# Shaping an antibody against a sulfur carrier protein

The target was the sulfur carrier subunit of molybdopterin synthase from Moraxellaceae.

Target sequence: MSQIIFEFYGRLGKLANESELSLPIETPIVLEQALQQLAELKPDLSENLERCACAIGDELVSRSMLVEANTRVALLPPVAGG

The binder was an antibody Fv with a heavy chain (HC) and a light chain (LC).

Starting sequences: VH: QVQLQESGPGLVKPSETLSLTCTVSGFSVSRSIWHWVRQAPGKGLEWLGVIYYNGITFYNTPFTSRLTISVDTSKNQFSLKLSSVTAADTAVYYCARLKKTTFDHWGQGTLVTVSS VL: EIVLTQSPDFQSVTPKEKVTITCRASQSLGYDLHWYQQKPDQSPKLLIKHISTLESGIPSRFSGSGSGTDFTLTINSLEAEDAATYYCQQSYGYPFTFGQGTKLEIK

The predicted pose of the binder on its target:
Amino acid sequence: MSQIIFEFYGRLGKLANESELSLPIETPIVLEQALQQLAELKPDLSENLERCACAIGDELVSRSMLVEANTRVALLPPVAGG
Amino acid sequence: QVQLQESGPGLVKPSETLSLTCTVSGFSVSRSIWHWVRQAPGKGLEWLGVIYYNGITFYNTPFTSRLTISVDTSKNQFSLKLSSVTAADTAVYYCARLKKTTFDHWGQGTLVTVSS
Amino acid sequence: EIVLTQSPDFQSVTPKEKVTITCRASQSLGYDLHWYQQKPDQSPKLLIKHISTLESGIPSRFSGSGSGTDFTLTINSLEAEDAATYYCQQSYGYPFTFGQGTKLEIK
């Protein structure tokens, strides 16, 4: 079973009640679809997941990106709209 | 190698607008989150605000009416404007890159003095 | 706004001594507390991220600990080059904030 590892930063960690979570999921997968499965597993995150920024390594990434097995996706605290 | 460099006038008159640019090299401005931080002489670090490459911003509460941060992807730069300055705005201004939740790269800082 | 209060504001220290700097937050931060070092006329430099993880290239004499609202930076055997001002910073949420700083000088 492949997996994607989500890291939770800021208040997302408190809402998730953990600093990271390995989501078992078939890969490759579009990041938005993986986030939807994460939201199903952790419903308290759902609204914040819609608004957070996502990063892989040093870079922000698009939610339309195709992600491979064992990718670490950082979920960053949302900002108020500007 | 990622490098950040602040530029702009070192002297600004009271009531005018302080304008600074951070030039980013070795990394695309469109792929990260960018911040401005300042430090008054002899004082601590003060966080000013953030811009995401897509233009979403958040400004620290004392600055919400005076601060504008913008990004120019064609020049690989982001900028700060602070209107209606007073002597209290005299500080070294730093631009910084956010890697996840920490500032891993900083510019060298530029002193801006507000004086008649 | 999350307020970070450091202690002490200033400390004069002898080389090879152990130095402890504290940072207290006005609310629980989880792991979102970081430490920076700033030498005179230089930009801040990241030392420790997420309470206790040393940034690459930082000497092992630096360590971080704590949880909840109380955090500590420790320098186990001070060297002359460690004379600097140290800041804690939180990334739990915007606006980000810094502690007021702790200045270390060598006797």
């Amino acid at each position: 079973m492949s997996q994607i590892i989500f890291e939770f930063y800021g208040r997302l960690g408190k809402l998730a009640n953990e600093s990271e979570l390995s989501l078992p999921i078939e890969t490759p997968i579009v990041l938005e679809q993986a986030l939807q499965q994460l939201a199903e597993l952790k419903p308290d995150l759902s609204e914040n997941l819609e608004r957070c920024a996502c990063a892989i390594g040093d870079e922000l990434v698009s939610r339309s990106m195709l992600v491979e097995a064992n990718t670490r996706v950082a979920l960053l605290p949302p900002v108020a709209g500007g | 190698q990622v490098q950040l460099q602040e530029s702009g006038p070192g002297l600004v008159k009271p009531s005018e607008t302080l304008s600074l640019t951070c030039t980013v090299s070795g990394f695309s401005v469109s792929r990260s989150i960018w911040h401005w931080v300042r430090q008054a002489p002899g004082k601590g670090l003060e966080w000013l605000g953030v811009i995401y490459y897509n233009g979403i911003t958040f400004y620290n509460t004392p600055f919400t009416s005076r601060l504008t941060i913008s990004v120019d992807t064609s020049k690989n730069q982001f900028s700060l404007k602070l209107s209606s300055v007073t002597a209290a705005d005299t500080a070294v201004y730093y631009c910084a890159r956010l890697k996840k939740t920490t500032f891993d790269h900083w510019g060298q800082g530029t002193l801006v003095t507000v004086s008649s | 706004e999350i307020v970070l209060t450091q202690s002490p504001d200033f400390q004069s220290v002898t080389p090879k001594e152990k130095v402890t700097i504290t940072c207290r937050a006005s609310q629980s931060l989880g792991y979102d507390l970081h430490w920076y070092q700033q030498k005179p006329d230089q930009s801040p430099k990241l030392l420790i991220k997420h309470i206790s993880t040393l940034e690459s290239g930082i000497p092992s004499r630096f360590s971080g600990s704590g949880s909840g609202t109380d955090f500590t930076l420790t320098i186990n055997s001070l060297e002359a080059e460690d004379a600097a001002t140290y800041y804690c910073q939180q990334s739990y949420g915007y606006p980000f904030t810094f502690g007021q700083g702790t200045k270390l000088e060598i006797k």

The site on the target included an acidic loop bearing D58, E59 and L60, a nonpolar patch of A53, A74 and L76 through V79, and a stretch from E7 to K14. Binder residues always carry HC or LC here, and all others belong to the target. Numbering is sequential along each chain and follows no antibody scheme.

All structures and binding outcomes were computed, and none was tested experimentally. Each round changed the template, meaning the best design so far, and was judged against it.

## 1. HC position 27

Changing F to Y at HC position 27 left the binder about as potent in predicted binding, and the template stayed. Phenylalanine had rested against D58 and E59, whereas tyrosine hydrogen-bonded to E59. Among other shifts, HC R97 lost its salt bridge to D58, so gains and losses may have cancelled.

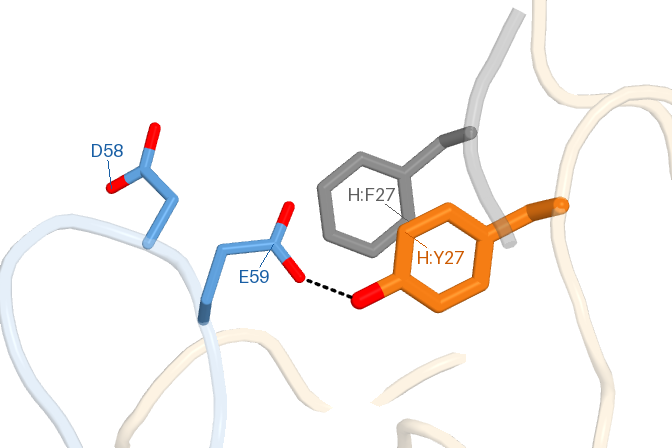
F (gray) to Y (orange) at HC position 27, with target D58 and E59 in blue. Only one of the repeated predictions is pictured each time, with dashes for its possible hydrogen bonds; the text follows the consensus of the predictions, so the two can differ.

## 2. HC position 52

Introducing Y to F at HC position 52 gave a large improvement in predicted binding, and this became the template. Both rings touched A53 and V79, while LC Y94 gained contact with P78 and a few contacts elsewhere lapsed. This nonpolar patch probably suited a ring without a hydroxyl, which is costly to bury unpaired.

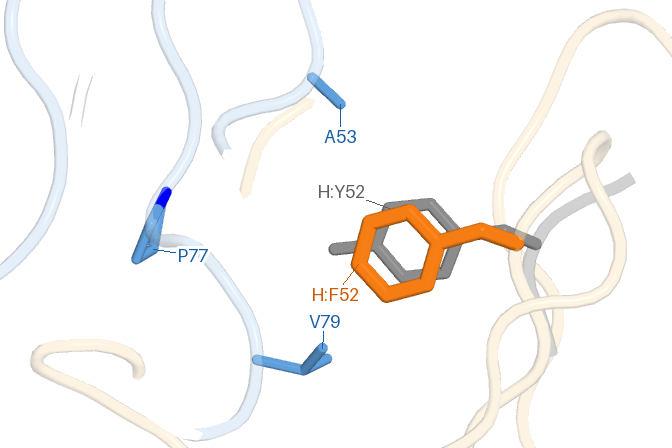
Y to F at HC position 52, beside target A53, P77 and V79.

## 3. HC position 101

With T to S at HC position 101, modelled recognition of the target was far poorer, so threonine stayed. It had lain against Y9, but the serine variant could not be placed reliably. Serine lacks threonine's methyl group, which may have supplied useful nonpolar contact.

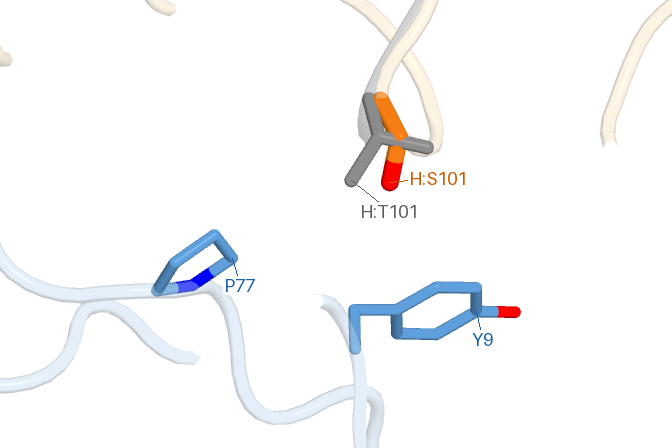
T to S at HC position 101, overlaid on the template's pose near target Y9 and P77.

## 4. LC position 92

Changing Y to T at LC position 92 made the binder far less potent in predicted binding, and was dropped. The backbone hydrogen bond with R11 survived, but tyrosine's packing against G10, R11 and K14 vanished. The broad ring evidently offered something that the backbone bond alone could not.

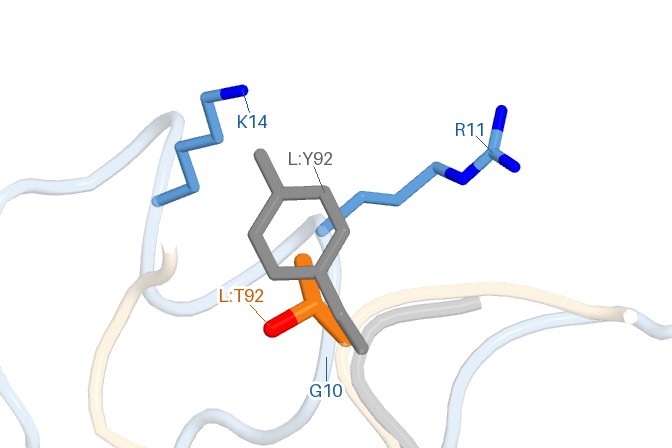
Y to T at LC position 92, with target G10, R11 and K14.

## 5. HC positions 27, 31 and 52

Introducing F to V at HC position 27, R to H at HC position 31 and F to W at HC position 52 brought a decline in predicted binding, and none was kept. Valine lost the contact with E59. Histidine only grazed E59 and L60, where arginine had made close contact and a backbone hydrogen bond, respectively. Tryptophan added C52 and P78 to A53 and V79. Losses at the acidic loop may have outweighed that gain, but no change was isolated.

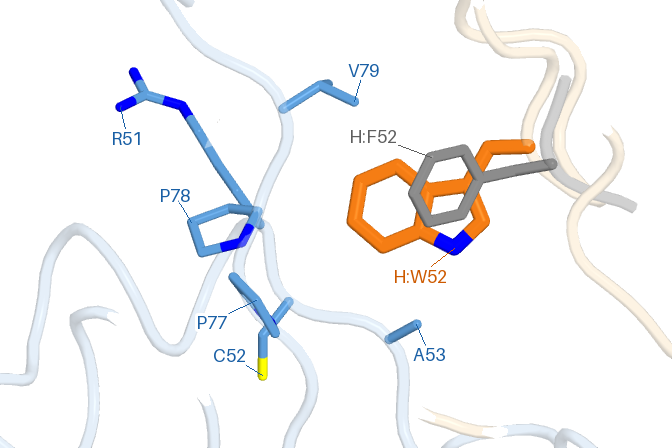
F to W at HC position 52, near target C52, A53, P78 and V79.

## 6. LC position 94

With Y to V at LC position 94, modelled recognition was far poorer, and the template stood. Tyrosine had covered P78 and V79, while the variant's binding position was uncertain. Aromatic rings sit well against proline, and valine was perhaps too short to substitute.

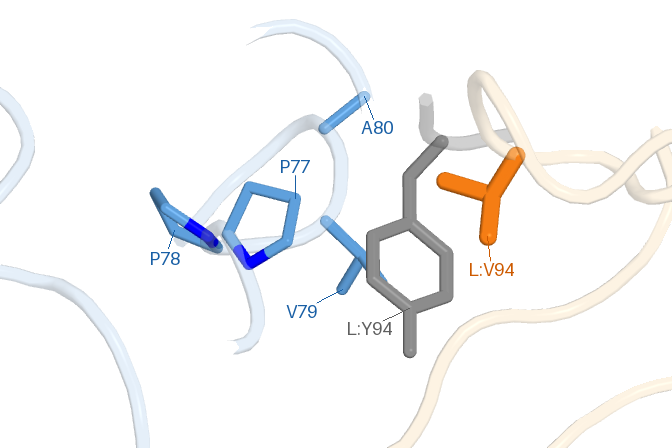
Y to V at LC position 94, alongside target P77 through A80.

## 7. HC position 33

Changing I to V at HC position 33 was predicted to make the binder less potent, so isoleucine remained. Both residues touched L60. Valine is one carbon smaller and may have fitted less snugly, though the contacts did not show why it fell short.

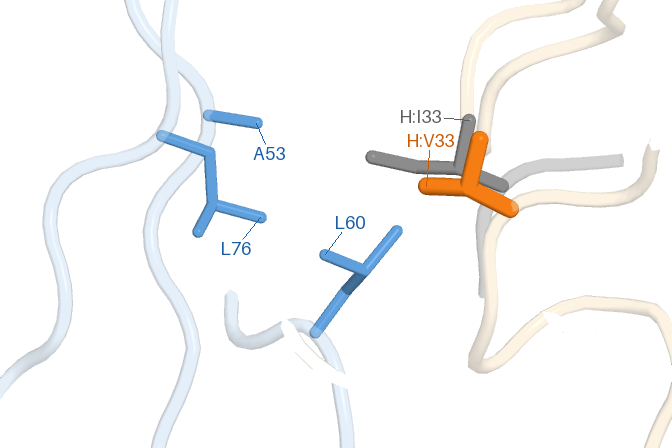
I to V at HC position 33, with target A53, L60 and L76.

## 8. LC position 94

Introducing Y to W at LC position 94 produced a large decline in computed binding, and was discarded. Tryptophan kept V79 and hydrogen-bonded to the backbone of P77, but gave up P78. Since both a smaller and a larger residue fared badly, tyrosine's particular shape probably mattered.

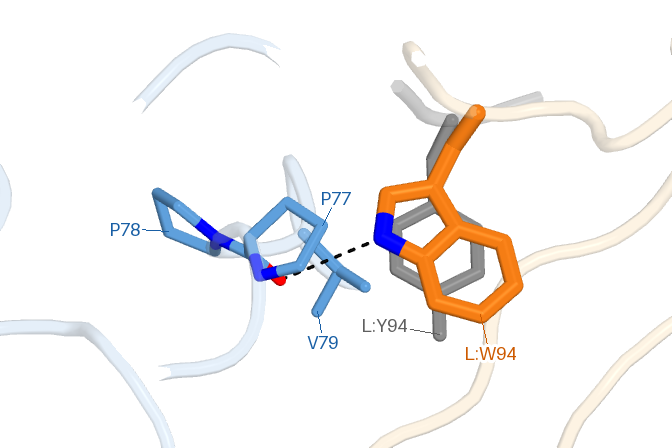
Y to W at LC position 94, beside target P77, P78 and V79.

## 9. HC position 53

With Y to D at HC position 53, modelled recognition was better, and the variant became the template. Aspartate met L60 just as tyrosine had. A small charged residue is no obvious partner for leucine, and the contacts left the gain unexplained.

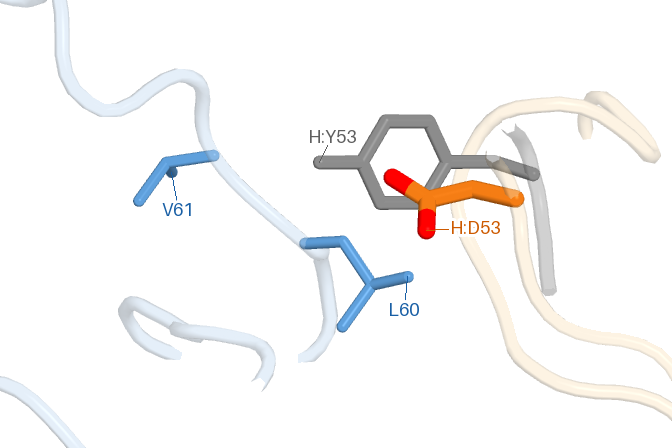
Y to D at HC position 53, near target L60 and V61.

## 10. HC position 100

Changing K to I at HC position 100 left predicted binding potency about equal, and lysine was retained. Isoleucine kept Y9 and L76 but lost A74 and the salt bridge to E7. Either the bridge was worth little, as is common near solvent, or nonpolar contact compensated.

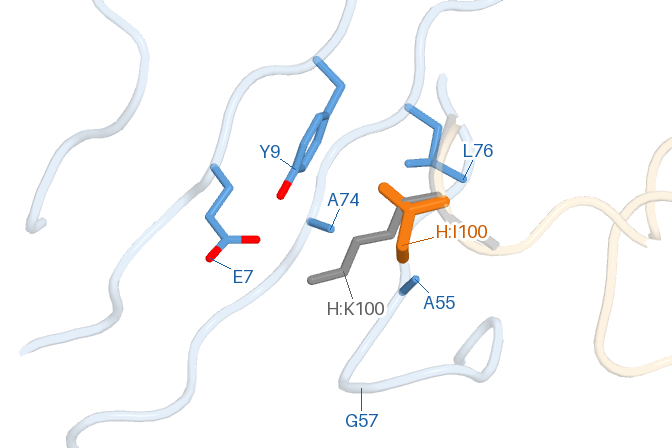
K to I at HC position 100, among target E7, Y9, A74 and L76.

## 11. HC positions 56 and 99, LC position 32

Introducing I to N at HC position 56, K to Y at HC position 99 and D to E at LC position 32 improved predicted binding, and all three entered the template. HC position 56 only brushed V79 before and after. HC Y99 stayed against D58 without lysine's salt bridge, while HC R97 formed one there. LC E32 preserved the packing and hydrogen bond at the G10 backbone. Among other shifts, P78 contact passed from LC Y94 to HC F52. No single change could be credited.

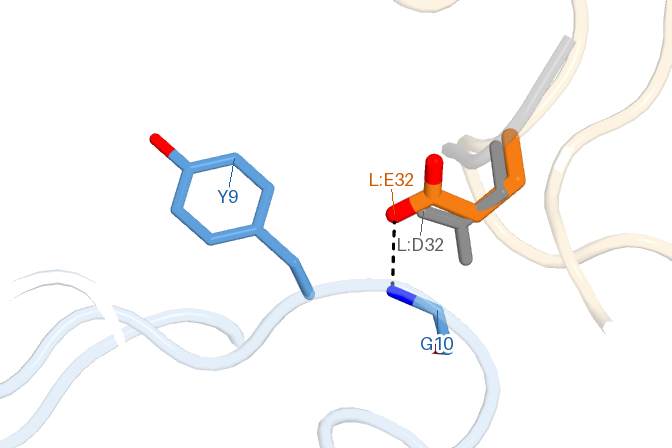
D to E at LC position 32, with target Y9 and G10.

## 12. HC position 101

With T to M at HC position 101, modelled recognition was essentially intact, and the template was unchanged. Methionine kept Y9 and reached L76 and P77, while HC K100 lost A74. Taken with serine's result, this suggested that some nonpolar bulk was needed but more added little.

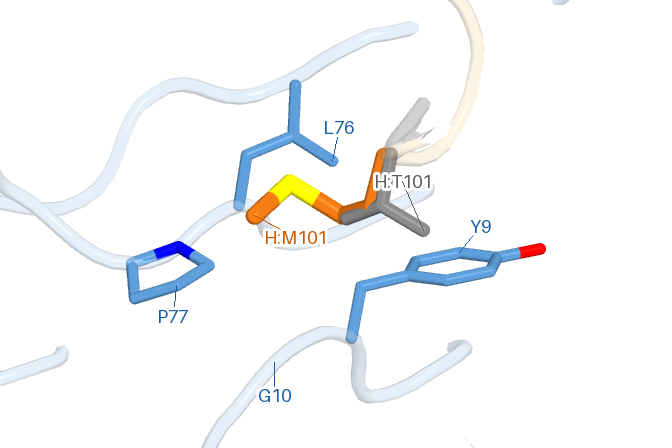
T to M at HC position 101, near target Y9, L76 and P77.

## 13. HC position 33

Changing I to T at HC position 33 rendered the binder far less potent in the prediction, and was not kept. Threonine scarcely reached isoleucine's partner L60, and HC F52 lost A53. As with valine, shrinking this side chain seemed costly, and polarity probably added to the cost.

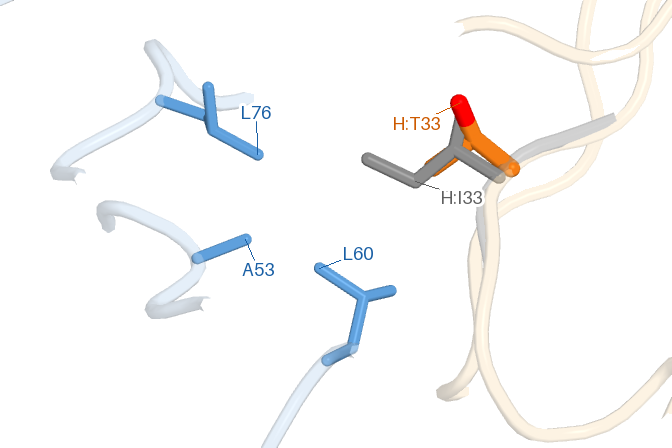
I to T at HC position 33, beside target A53, L60 and L76.

## 14. HC position 100

Introducing K to F at HC position 100 led to a steep decline in predicted binding, so lysine stayed. Phenylalanine kept Y9 and A74, added G57 and L76, and lost the E7 salt bridge. Isoleucine had lost that bridge harmlessly on an earlier template, so the bulky, rigid ring was the likelier problem.

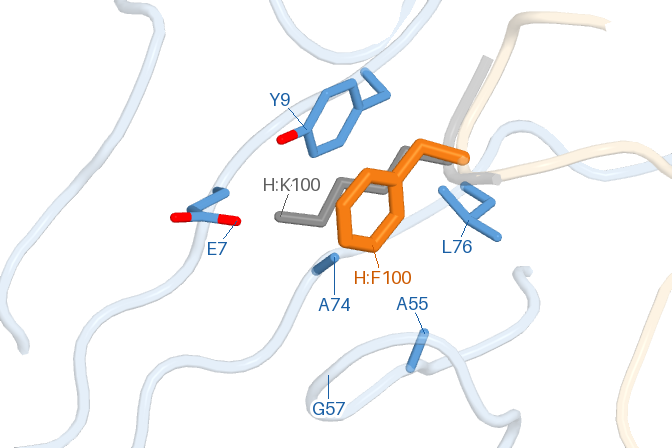
K to F at HC position 100, among target E7, Y9, G57, A74 and L76.

## 15. HC position 27

With F to L at HC position 27, modelled recognition was far poorer, and phenylalanine remained. Leucine held E59 but not D58, and HC F52 lost P78. Given that tyrosine had been tolerated, a flat aromatic ring appeared to fit this loop best.

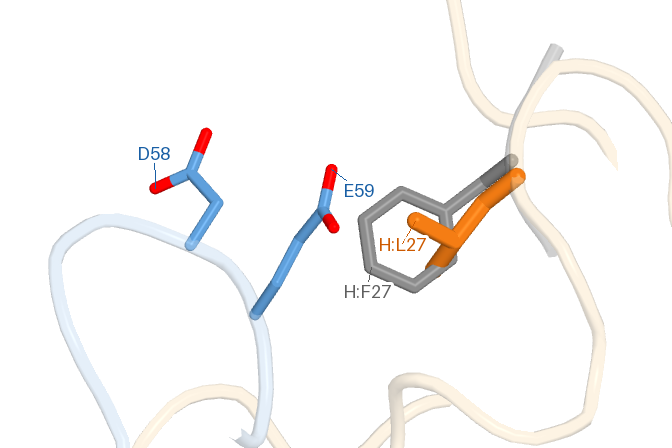
F to L at HC position 27, with target D58 and E59.

## 16. HC position 53

Changing D to Y at HC position 53 restored the starting residue and made the binder far less potent in computed binding, so aspartate stayed. Either residue touched L60, although HC F52 lost P78 with tyrosine beside it. This agreed with round 9, but the cause remained unclear.

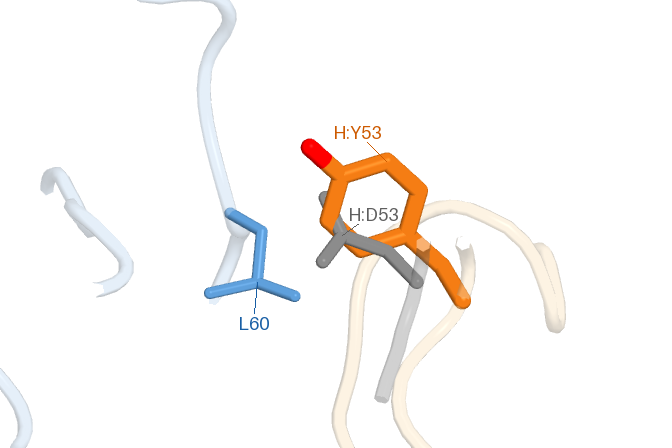
D to Y at HC position 53, next to target L60.

## 17. HC position 97

Introducing R to Y at HC position 97 caused a large decline in predicted binding, and the template stood. Arginine had pressed against D58 and formed a salt bridge, whereas neutral tyrosine made only glancing contact. New contacts elsewhere with L76 and P77 apparently could not replace the charge pair.

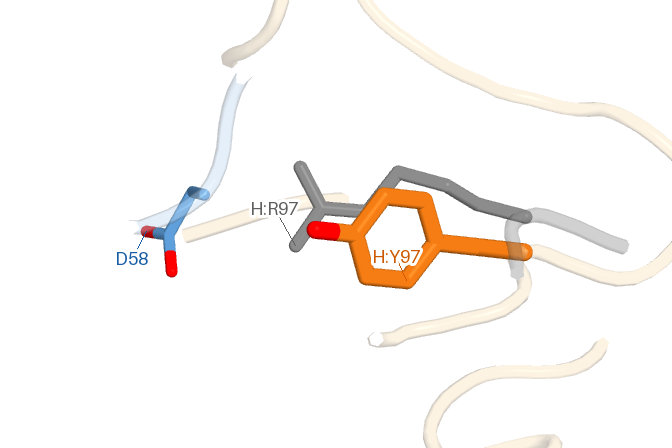
R to Y at HC position 97, next to target D58.

## The resulting design and what the target favored

The best design was the template from round 11, predicted to bind far better than the start. It carried Y to F at HC position 52, Y to D at HC position 53, I to N at HC position 56, K to Y at HC position 99 and D to E at LC position 32.

Final sequences: VH: QVQLQESGPGLVKPSETLSLTCTVSGFSVSRSIWHWVRQAPGKGLEWLGVIFDNGNTFYNTPFTSRLTISVDTSKNQFSLKLSSVTAADTAVYYCARLYKTTFDHWGQGTLVTVSS VL: EIVLTQSPDFQSVTPKEKVTITCRASQSLGYELHWYQQKPDQSPKLLIKHISTLESGIPSRFSGSGSGTDFTLTINSLEAEDAATYYCQQSYGYPFTFGQGTKLEIK

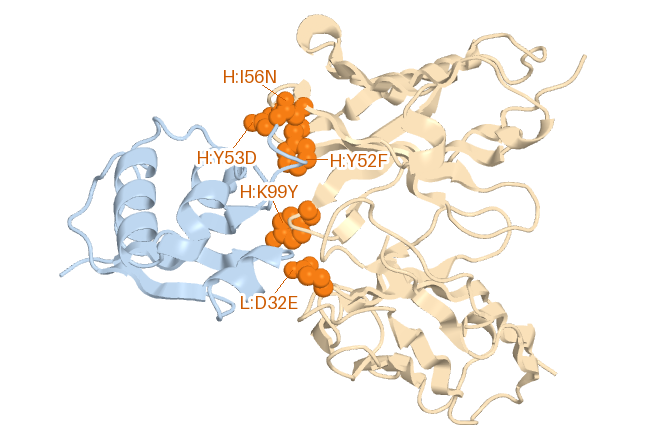
The whole final complex, with the target pale blue, the binder pale orange and side chains that differ from the start as orange spheres.

At the acidic loop, the predictions favored an aromatic ring at HC position 27, arginine at HC position 97 to pair with D58, and HC I33 and HC D53 against L60. On the nonpolar patch they favored HC F52 and LC Y94. Near Y9, HC position 100 accepted lysine or isoleucine and HC position 101 accepted threonine or methionine, while R11 and K14 were better served by tyrosine than threonine at LC position 92.

The predictions argued against trimming the side chains at HC positions 27, 33 and 101 or LC positions 92 and 94. They also disfavored tyrosine at HC positions 52, 53 and 97, phenylalanine at HC position 100 and tryptophan at LC position 94. Matching the local shape and chemistry appeared to count for more than adding contacts.